The target is a bacterial DUF433 domain-containing protein.

Target sequence: MTSIVRIVHSDPDILGGTPVFVGTRVPIRTLLDYLETGDSLNVFLEHFPSVSREQAIAVTVISL

Starting nanobody, numbered sequentially along the chain: EVQLVESGGGLVQAGGSLRLSCAASGFTISDAIGYWYRQAPGKEREWVAAIGIRGRTLYADSVKGRFTISRDNSKNTVYLQMNSLKPEDTAVYYCNVGKLLSLGELLLYWGQGTQVTVSS

This is the structural model for those sequences.
């Protein structure tokens, strides 16, 4: 069984093409900054509720 | 044909250990993300752990320090070592594998699940 999850999108009309979580204006770099400072994934998701857990996990794991 | 087959579930007493395996066939997991999810009766599916292409791991807070996700690319398999099991860990455990598509999409493959029951 398969499914497709939309994770990251670059759109010139959104923050000049900065990669964002699909469906949001939240840059993926923001998540990486949280993790670099030692904040948890849960803290990030509380601060940016428009980002889904699946999107955040995928970016974290892909970036690492 | 692509298949993910979970194994290693069963009945175990609290404090015990189990090792789950997720064997992939029909595709190579070396360029894919591995995931474990679980779903207890009457509850929504819950993410448990993830392992990246280069082997970095991430865990749900409820399992940190007790569970370890790993991968063996030569056996095309993702593992979940579960130690210090609690009755709250009782669930069907699902393996997922995700391949990155172009344009920032992730193609997820799903297993059938394996039952883990932890008795008090």
């Amino acid at each position: 069984m398969t499914s497709i999850v939309r994770i990251v999108h670059s759109d010139p009309d959104i923050l000049g093409g900065t990669p964002v979580f699909v469906g949001t204006r939240v840059p993926i770099r923001t998540l990486l900054d949280y993790l670099e400072t030692g904040d948890s994934l849960n803290v990030f998701l509380e601060h940016f509720p428009s980002v889904s857990r699946e999107q955040a996990i995928a970016v974290t794991v892909i970036s690492l | 044909e692509v298949q993910l087959v979970e194994s290693g579930g069963g009945l175990v007493q609290a404090g015990g250990s189990l090792r789950l395996s997720c064997a992939a066939s029909g595709f190579t997991i070396s360029d894919a993300i591995g995931y474990w999810y679980r779903q207890a009766p009457g509850k929504e599916r819950e993410w448990v752990a993830a392992i990246g292409i280069r082997g970095r791991t991430l865990y749900a807070d409820s399992v940190k320090g007790r569970f370890t996700i790993s991968r063996d690319n030569s056996k095309n398999t993702v593992y979940l070592q579960m130690n210090s099991l609690k009755p709250e860990d009782t669930a069907v455990y699902y393996c997922n594998v995700g391949k990155l598509l172009s344009l920032g999409e992730l193609l997820l493959y799903w297993g059938q699940g394996t039952q883990v029951t932890v008795s008090s």

All structures and effects described here are model predictions, and none has been tested by experiment.

The first variant, p.Tyr109Phe in the nanobody's CDR3, is neither a better nor a poorer predicted binder than the starting design, which remains the parent. Either ring rests against target Thr2, and binder Leu100 gains a contact with target Ile62. The tyrosine hydroxyl appears dispensable.

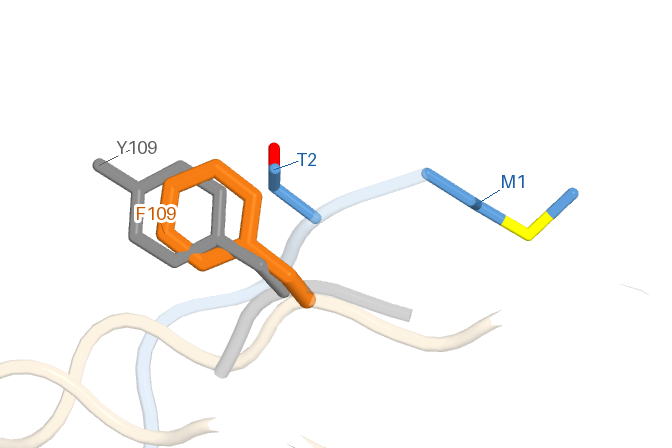
The p.Tyr109Phe change beside target Met1 and Thr2, with the old side chain gray, the new one orange and target residues blue. Throughout, dashed lines are the polar contacts of just the one model drawn; a bond that most other predictions lack is treated as absent in the text.

Combining p.Leu58Tyr in CDR2 with p.Glu105Val in CDR3 gives a poorer predicted binder. In the parent, Leu58 lies against target Ile57 and Thr60, and Glu105 against target Ile4. The variant cannot be placed reliably on the target, and either change could be responsible.

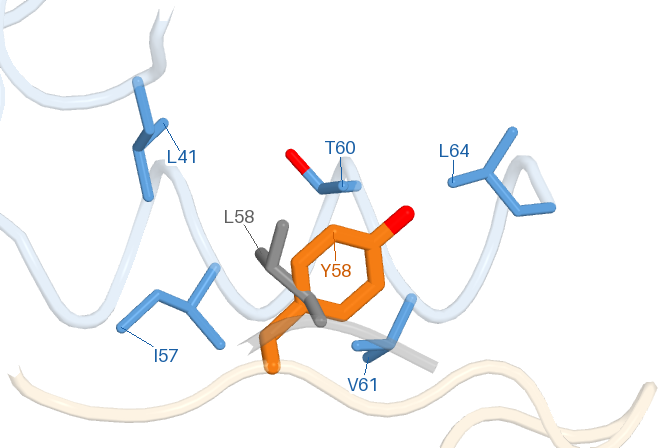
The p.Leu58Tyr change near target Ile57, Thr60 and Val61.

With p.Ile53Pro in CDR2, the nanobody is a far better predicted binder and becomes the new parent. Ile53 has no consistent target contact, and proline only grazes target Val61. The gains lie elsewhere: binder Ile33, Arg56 and Leu100 now meet target Ala58, Val61 and Ile62, respectively. Proline restricts the backbone, so it may hold the loop in a shape that seats the surrounding residues against this helix.

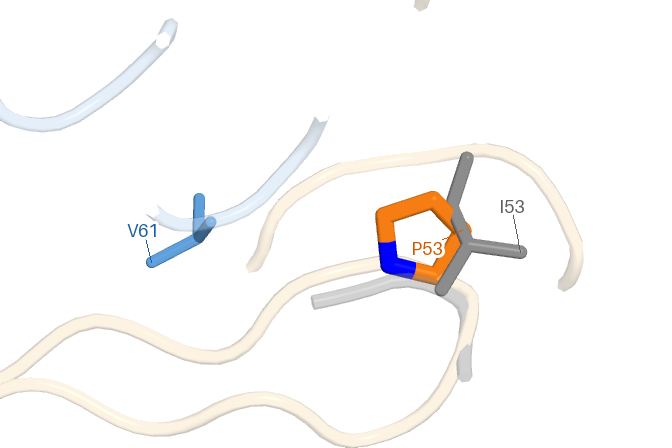
The p.Ile53Pro change beside target Val61.

The pair p.Tyr35Glu in CDR1 and p.Gly104Ala in CDR3 makes a much poorer predicted binder. Tyr35 lies against target Ile57, which the charged glutamate hardly reaches. The Gly104 backbone hydrogen-bonds to target Ile7 and Val8, whereas alanine keeps only the Ile7 bond and leans against Val8. Both losses could matter.

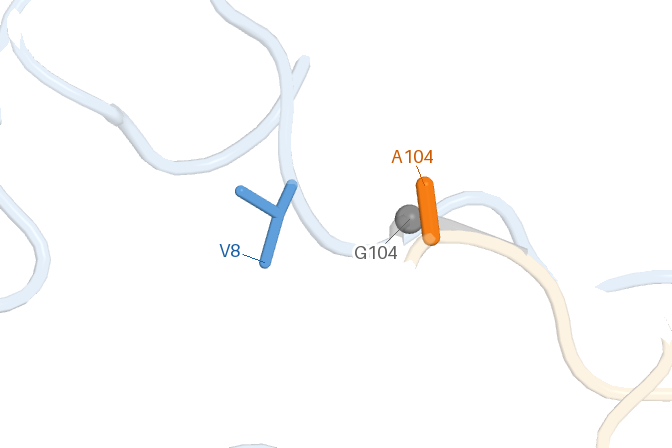
The p.Gly104Ala change beside target Val8.

Two CDR3 changes, p.Leu103Gly and p.Leu108Lys, together yield a better predicted binder, and both are carried forward. Leu103 has no stable contact, while glycine brushes target Val8. Lys108 preserves the leucine's backbone hydrogen bond to target Ser3 and its contact with Val5, and adds a salt bridge to target Glu54. The charge pairing could help, as could a more flexible loop, but their effects cannot be separated.

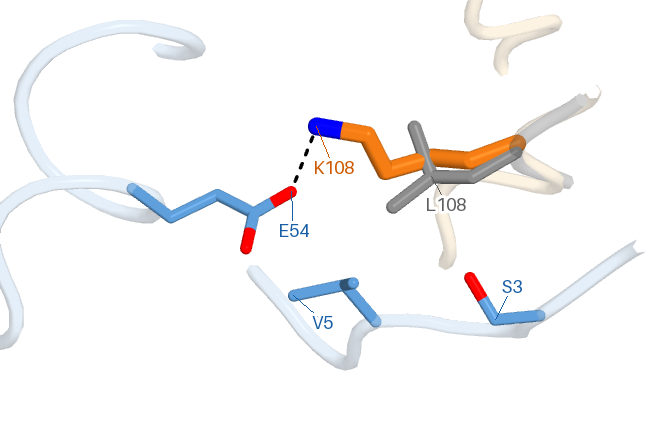
The p.Leu108Lys change with target Ser3, Val5 and Glu54.

A further change at this position, p.Lys108Ser, produces a better predicted binder and the next parent. Serine gives up the salt bridge and the Val5 contact, but keeps the backbone bond to target Ser3 and forms a second hydrogen bond to that residue. Binder Trp110 also bonds to Ser3 and Leu100 reaches target Ile7, while binder Glu105 loses contact with target Arg6. A short polar side chain seems to suit this strand edge better than a long charged one.

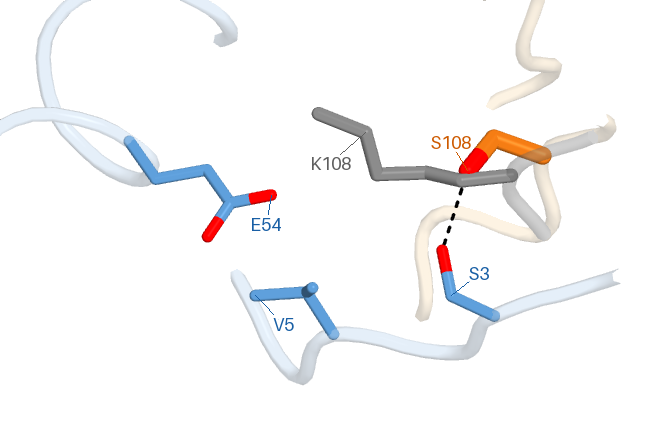
The p.Lys108Ser change with target Ser3, Val5 and Glu54.

The variant carrying p.Arg56Thr in CDR2 and p.Leu107His in CDR3 is a better predicted binder, so it replaces the parent. Threonine retains the arginine's contacts with target Val61 and Leu64 and adds a hydrogen bond to the Leu64 backbone. Histidine, like leucine, rests on target Ile4. Binder Tyr35 gains contact with target Ile57, and Trp110 loses its bond to Ser3. The new hydrogen bond plausibly secures the target's C-terminal end, although the gain belongs to the pair.

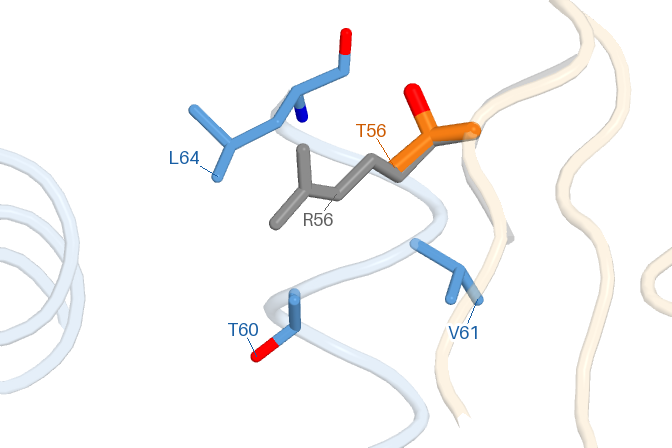
The p.Arg56Thr change near target Thr60, Val61 and Leu64.

Introducing p.Gly52Arg into CDR2 leaves a far poorer predicted binder. Gly52 lightly touches target Val61, and with arginine no dependable complex is obtained. There is probably too little room against the helix for so large a side chain.

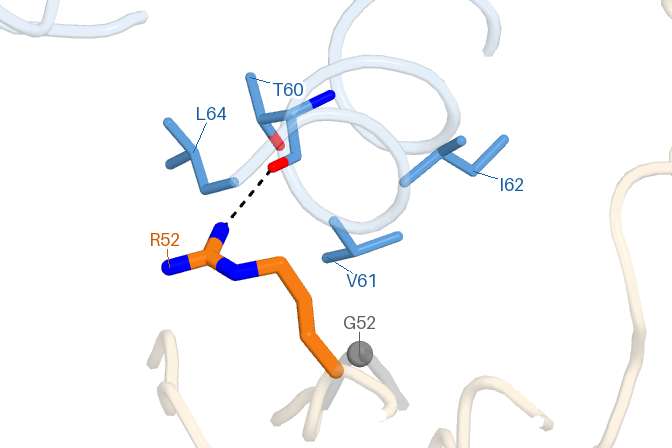
The p.Gly52Arg change near target Thr60, Val61, Ile62 and Leu64.

When p.Ile33Lys in CDR1 accompanies p.Ser108Pro, the result is a much poorer predicted binder. The parent's Ile33 nestles among target Ala58, Val61 and Ile62, and Ser108 bonds to target Ser3; the variant's placement is uncertain. Lysine would bring charge into a hydrophobic patch, and proline lacks the amide hydrogen used in strand pairing. Either could be disruptive.

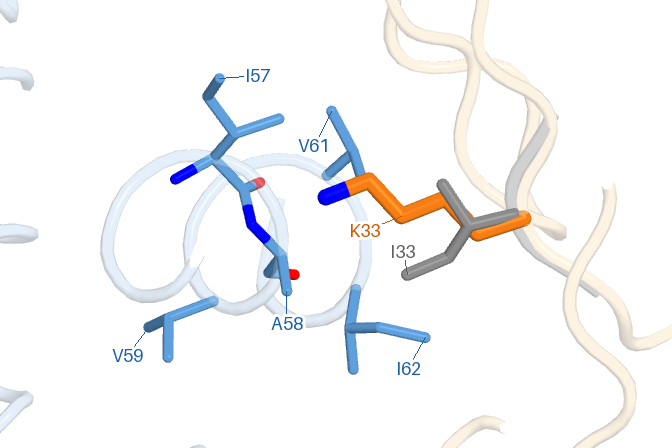
The p.Ile33Lys change, overlaid on the parent's pose, near target Ala58, Val61 and Ile62.

The reversion p.Ser108Lys is a poorer predicted binder than the parent. The salt bridge to target Glu54 returns, as does the bond from binder Trp110 to target Ser3, but serine's extra hydrogen bond disappears. Binder Tyr35 and Pro53 also lose their contacts with target Ile57 and Ile62. The salt bridge apparently fails to offset these losses.

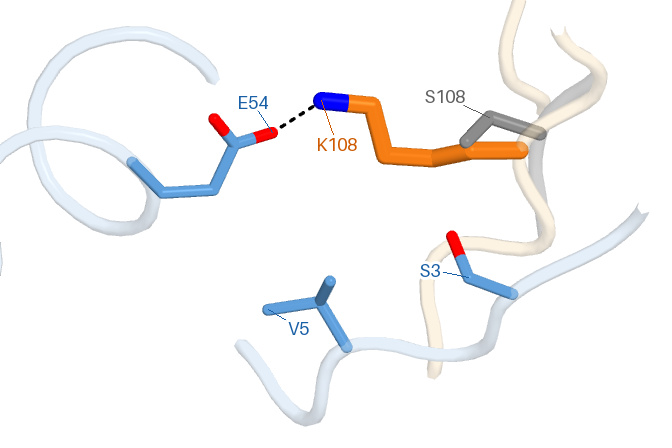
The p.Ser108Lys change with target Ser3, Val5 and Glu54.

Together, p.Thr56Arg and p.Ser108Arg give a far poorer predicted binder. Arg56 still lies against target Val61 and Leu64 but lacks the bond to the Leu64 backbone. Arg108 keeps its backbone pairing and trades the extra Ser3 bond for a salt bridge to target Glu54, while binder Trp110 bonds to Ser3. Removing two short hydroxyl-bearing side chains may loosen both parts of the interface.

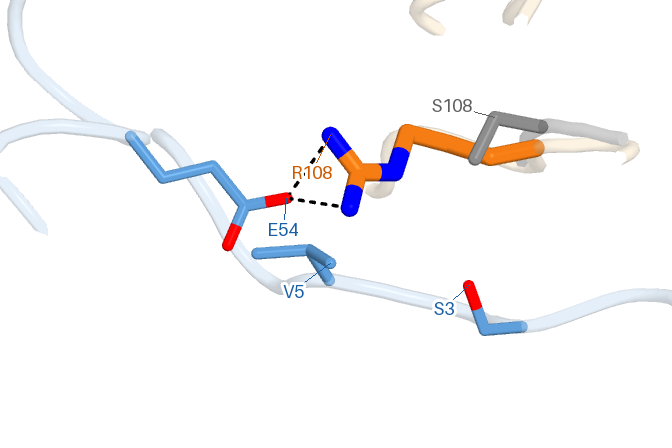
The p.Ser108Arg change with target Ser3, Val5 and Glu54.

The CDR3 combination of p.Gly104Leu and p.Tyr109Asn is a much poorer predicted binder. Like alanine earlier, Leu104 touches target Val8 but loses the backbone bond to it. Asn109 only skims target Met1 and Thr2, where tyrosine sits against Thr2. Binder Trp110 loses its backbone bond to Met1, and Pro53 and Leu100 lose contact with target Ile62 and Ile7. New contacts from binder Glu105 and His107 to target Arg6 and Thr2 seem not to compensate for weakened pairing at both ends of the strand.

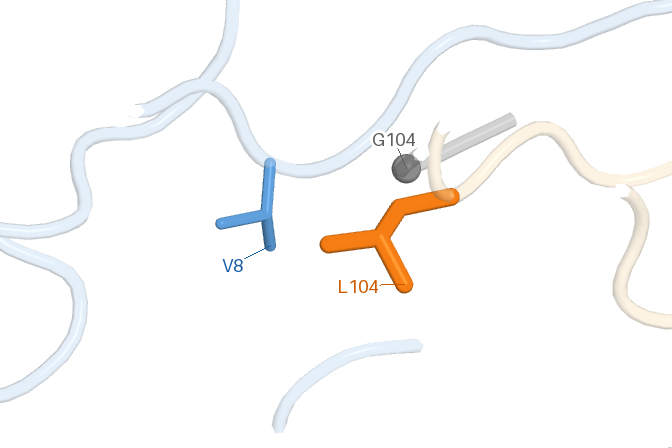
The p.Gly104Leu change beside target Val8.

On its own, p.Ser108Arg makes the nanobody a poorer predicted binder. The backbone bond to target Ser3 persists and binder Trp110 gains a bond to that residue, but serine's extra bond is lost and no salt bridge forms. The decline is smaller than when p.Thr56Arg is included, which suggests that Thr56 contributes in its own right.

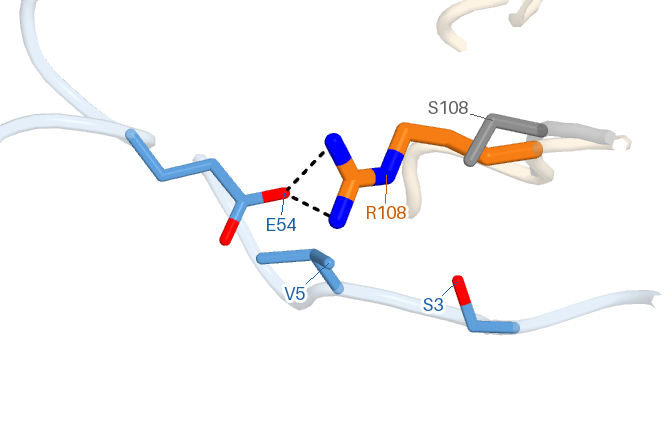
The p.Ser108Arg change near target Ser3, Val5 and Glu54.

Changing adjacent CDR2 residues, with p.Ile51Trp and p.Gly52Thr, produces a far poorer predicted binder. Both original residues make only glancing contact with target Val61, and the variant has no reliable binding orientation. Added bulk at either position may distort the loop or crowd the helix.

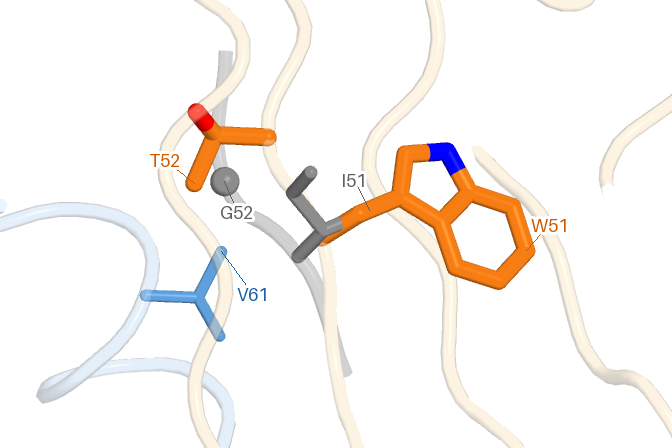
The p.Ile51Trp and p.Gly52Thr changes near target Val61.

With p.Ile51Thr, the nanobody is about as good a predicted binder as the parent, which is retained. Threonine loses the faint contact with target Val61, so that contact probably contributes little.

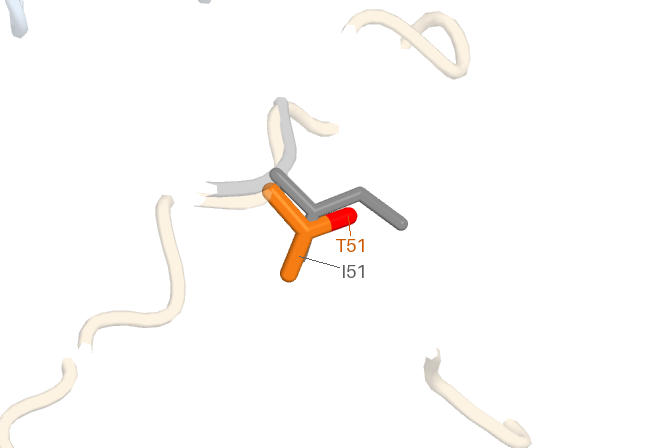
The p.Ile51Thr change, with no target residue close enough to be drawn.

A variant with p.Gly52Asp and p.Glu105Asp is a much poorer predicted binder. It cannot be positioned with confidence, so the fate of the parent's contacts, Gly52 with target Val61 and Glu105 with target Ile4, is unknown. Charge beside the hydrophobic valine is a plausible cause, though shortening residue 105 may also matter.

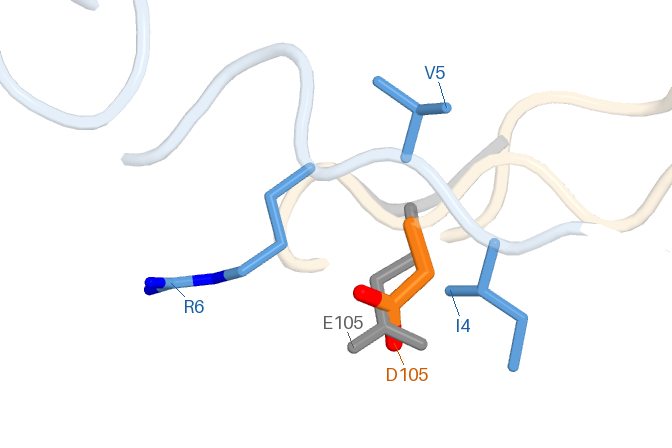
The p.Glu105Asp change, overlaid on the parent's pose, near target Ile4, Val5 and Arg6.

The single change p.Leu58Arg results in a poorer predicted binder. Leucine covers target Ile57 and Thr60, whereas arginine keeps Thr60 but exchanges Ile57 for Val61. A compact hydrophobic side chain appears to fit this face of the helix better.

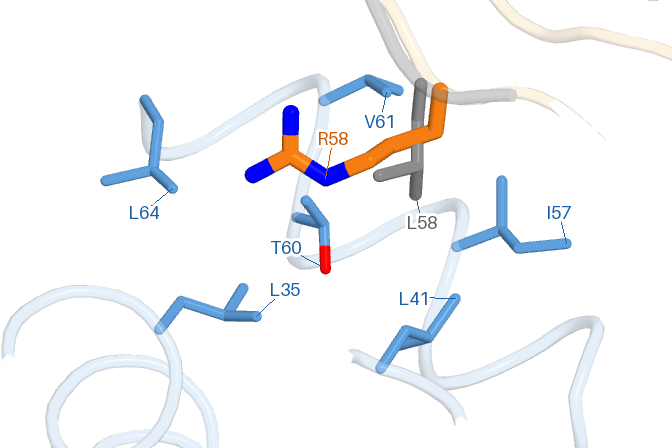
The p.Leu58Arg change near target Ile57, Thr60 and Val61.

Pairing p.Gly52Gln with p.Leu107His's position changed again, to serine (p.His107Ser), gives a far poorer predicted binder. In the parent, Gly52 grazes target Val61 and His107 rests on target Ile4; the variant has no trustworthy placement. Every replacement of Gly52 shares this result, pointing to a lack of space, although only arginine is tested alone.

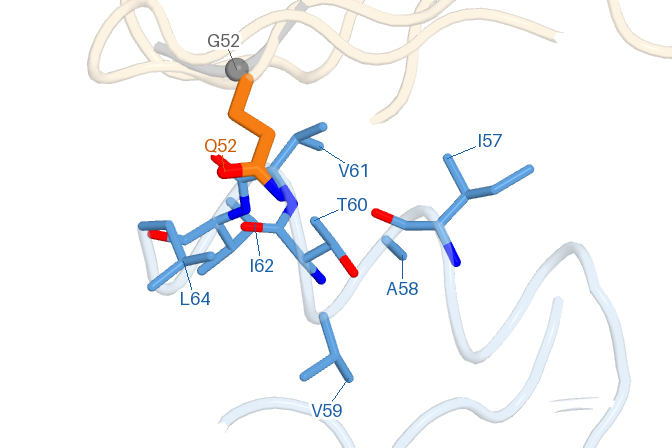
The p.Gly52Gln change, overlaid on the parent's pose, near target Thr60, Val61 and Ile62.

The best design overall carries p.Ile53Pro, p.Arg56Thr, p.Leu103Gly, p.Leu107His and p.Leu108Ser. It is a far better predicted binder than the starting nanobody, with a confidently modelled interface.

Final sequence: EVQLVESGGGLVQAGGSLRLSCAASGFTISDAIGYWYRQAPGKEREWVAAIGPRGTTLYADSVKGRFTISRDNSKNTVYLQMNSLKPEDTAVYYCNVGKLLSGGELHSYWGQGTQVTVSS

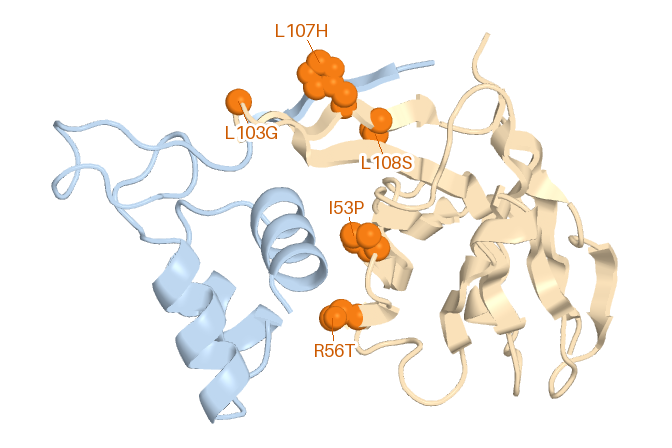
The final complex, with the target pale blue, the nanobody pale orange and side chains that differ from the start as orange spheres.

The predictions favor a binder that holds two parts of this target. The N-terminal strand and its flanking residues are held by backbone pairing, with binder Gly104, Leu106, Ser108 and Trp110 bonding to the stretch from target Met1 to Val8. Serine is preferred to lysine or arginine at binder position 108, even when these reach target Glu54. Either tyrosine or phenylalanine serves at 109, and glycine appears safest at 104.

The target's C-terminal helix calls mainly for hydrophobic side chains: binder Ile33, Tyr35, Trp47, Leu58 and Leu100 cover target Ile57, Ala58, Thr60, Val61 and Ile62. In CDR2, the predictions favor glycine at 52, proline at 53 and threonine at 56, where it bonds to the backbone of target Leu64. Binder Arg54 and Asp61 add hydrogen bonds to the target's C-terminal backbone and Asn42, respectively, though neither is varied. The changes to avoid are a side chain at position 52, charge against the hydrophobic helix face, and anything likely to interrupt the CDR3 backbone pairing.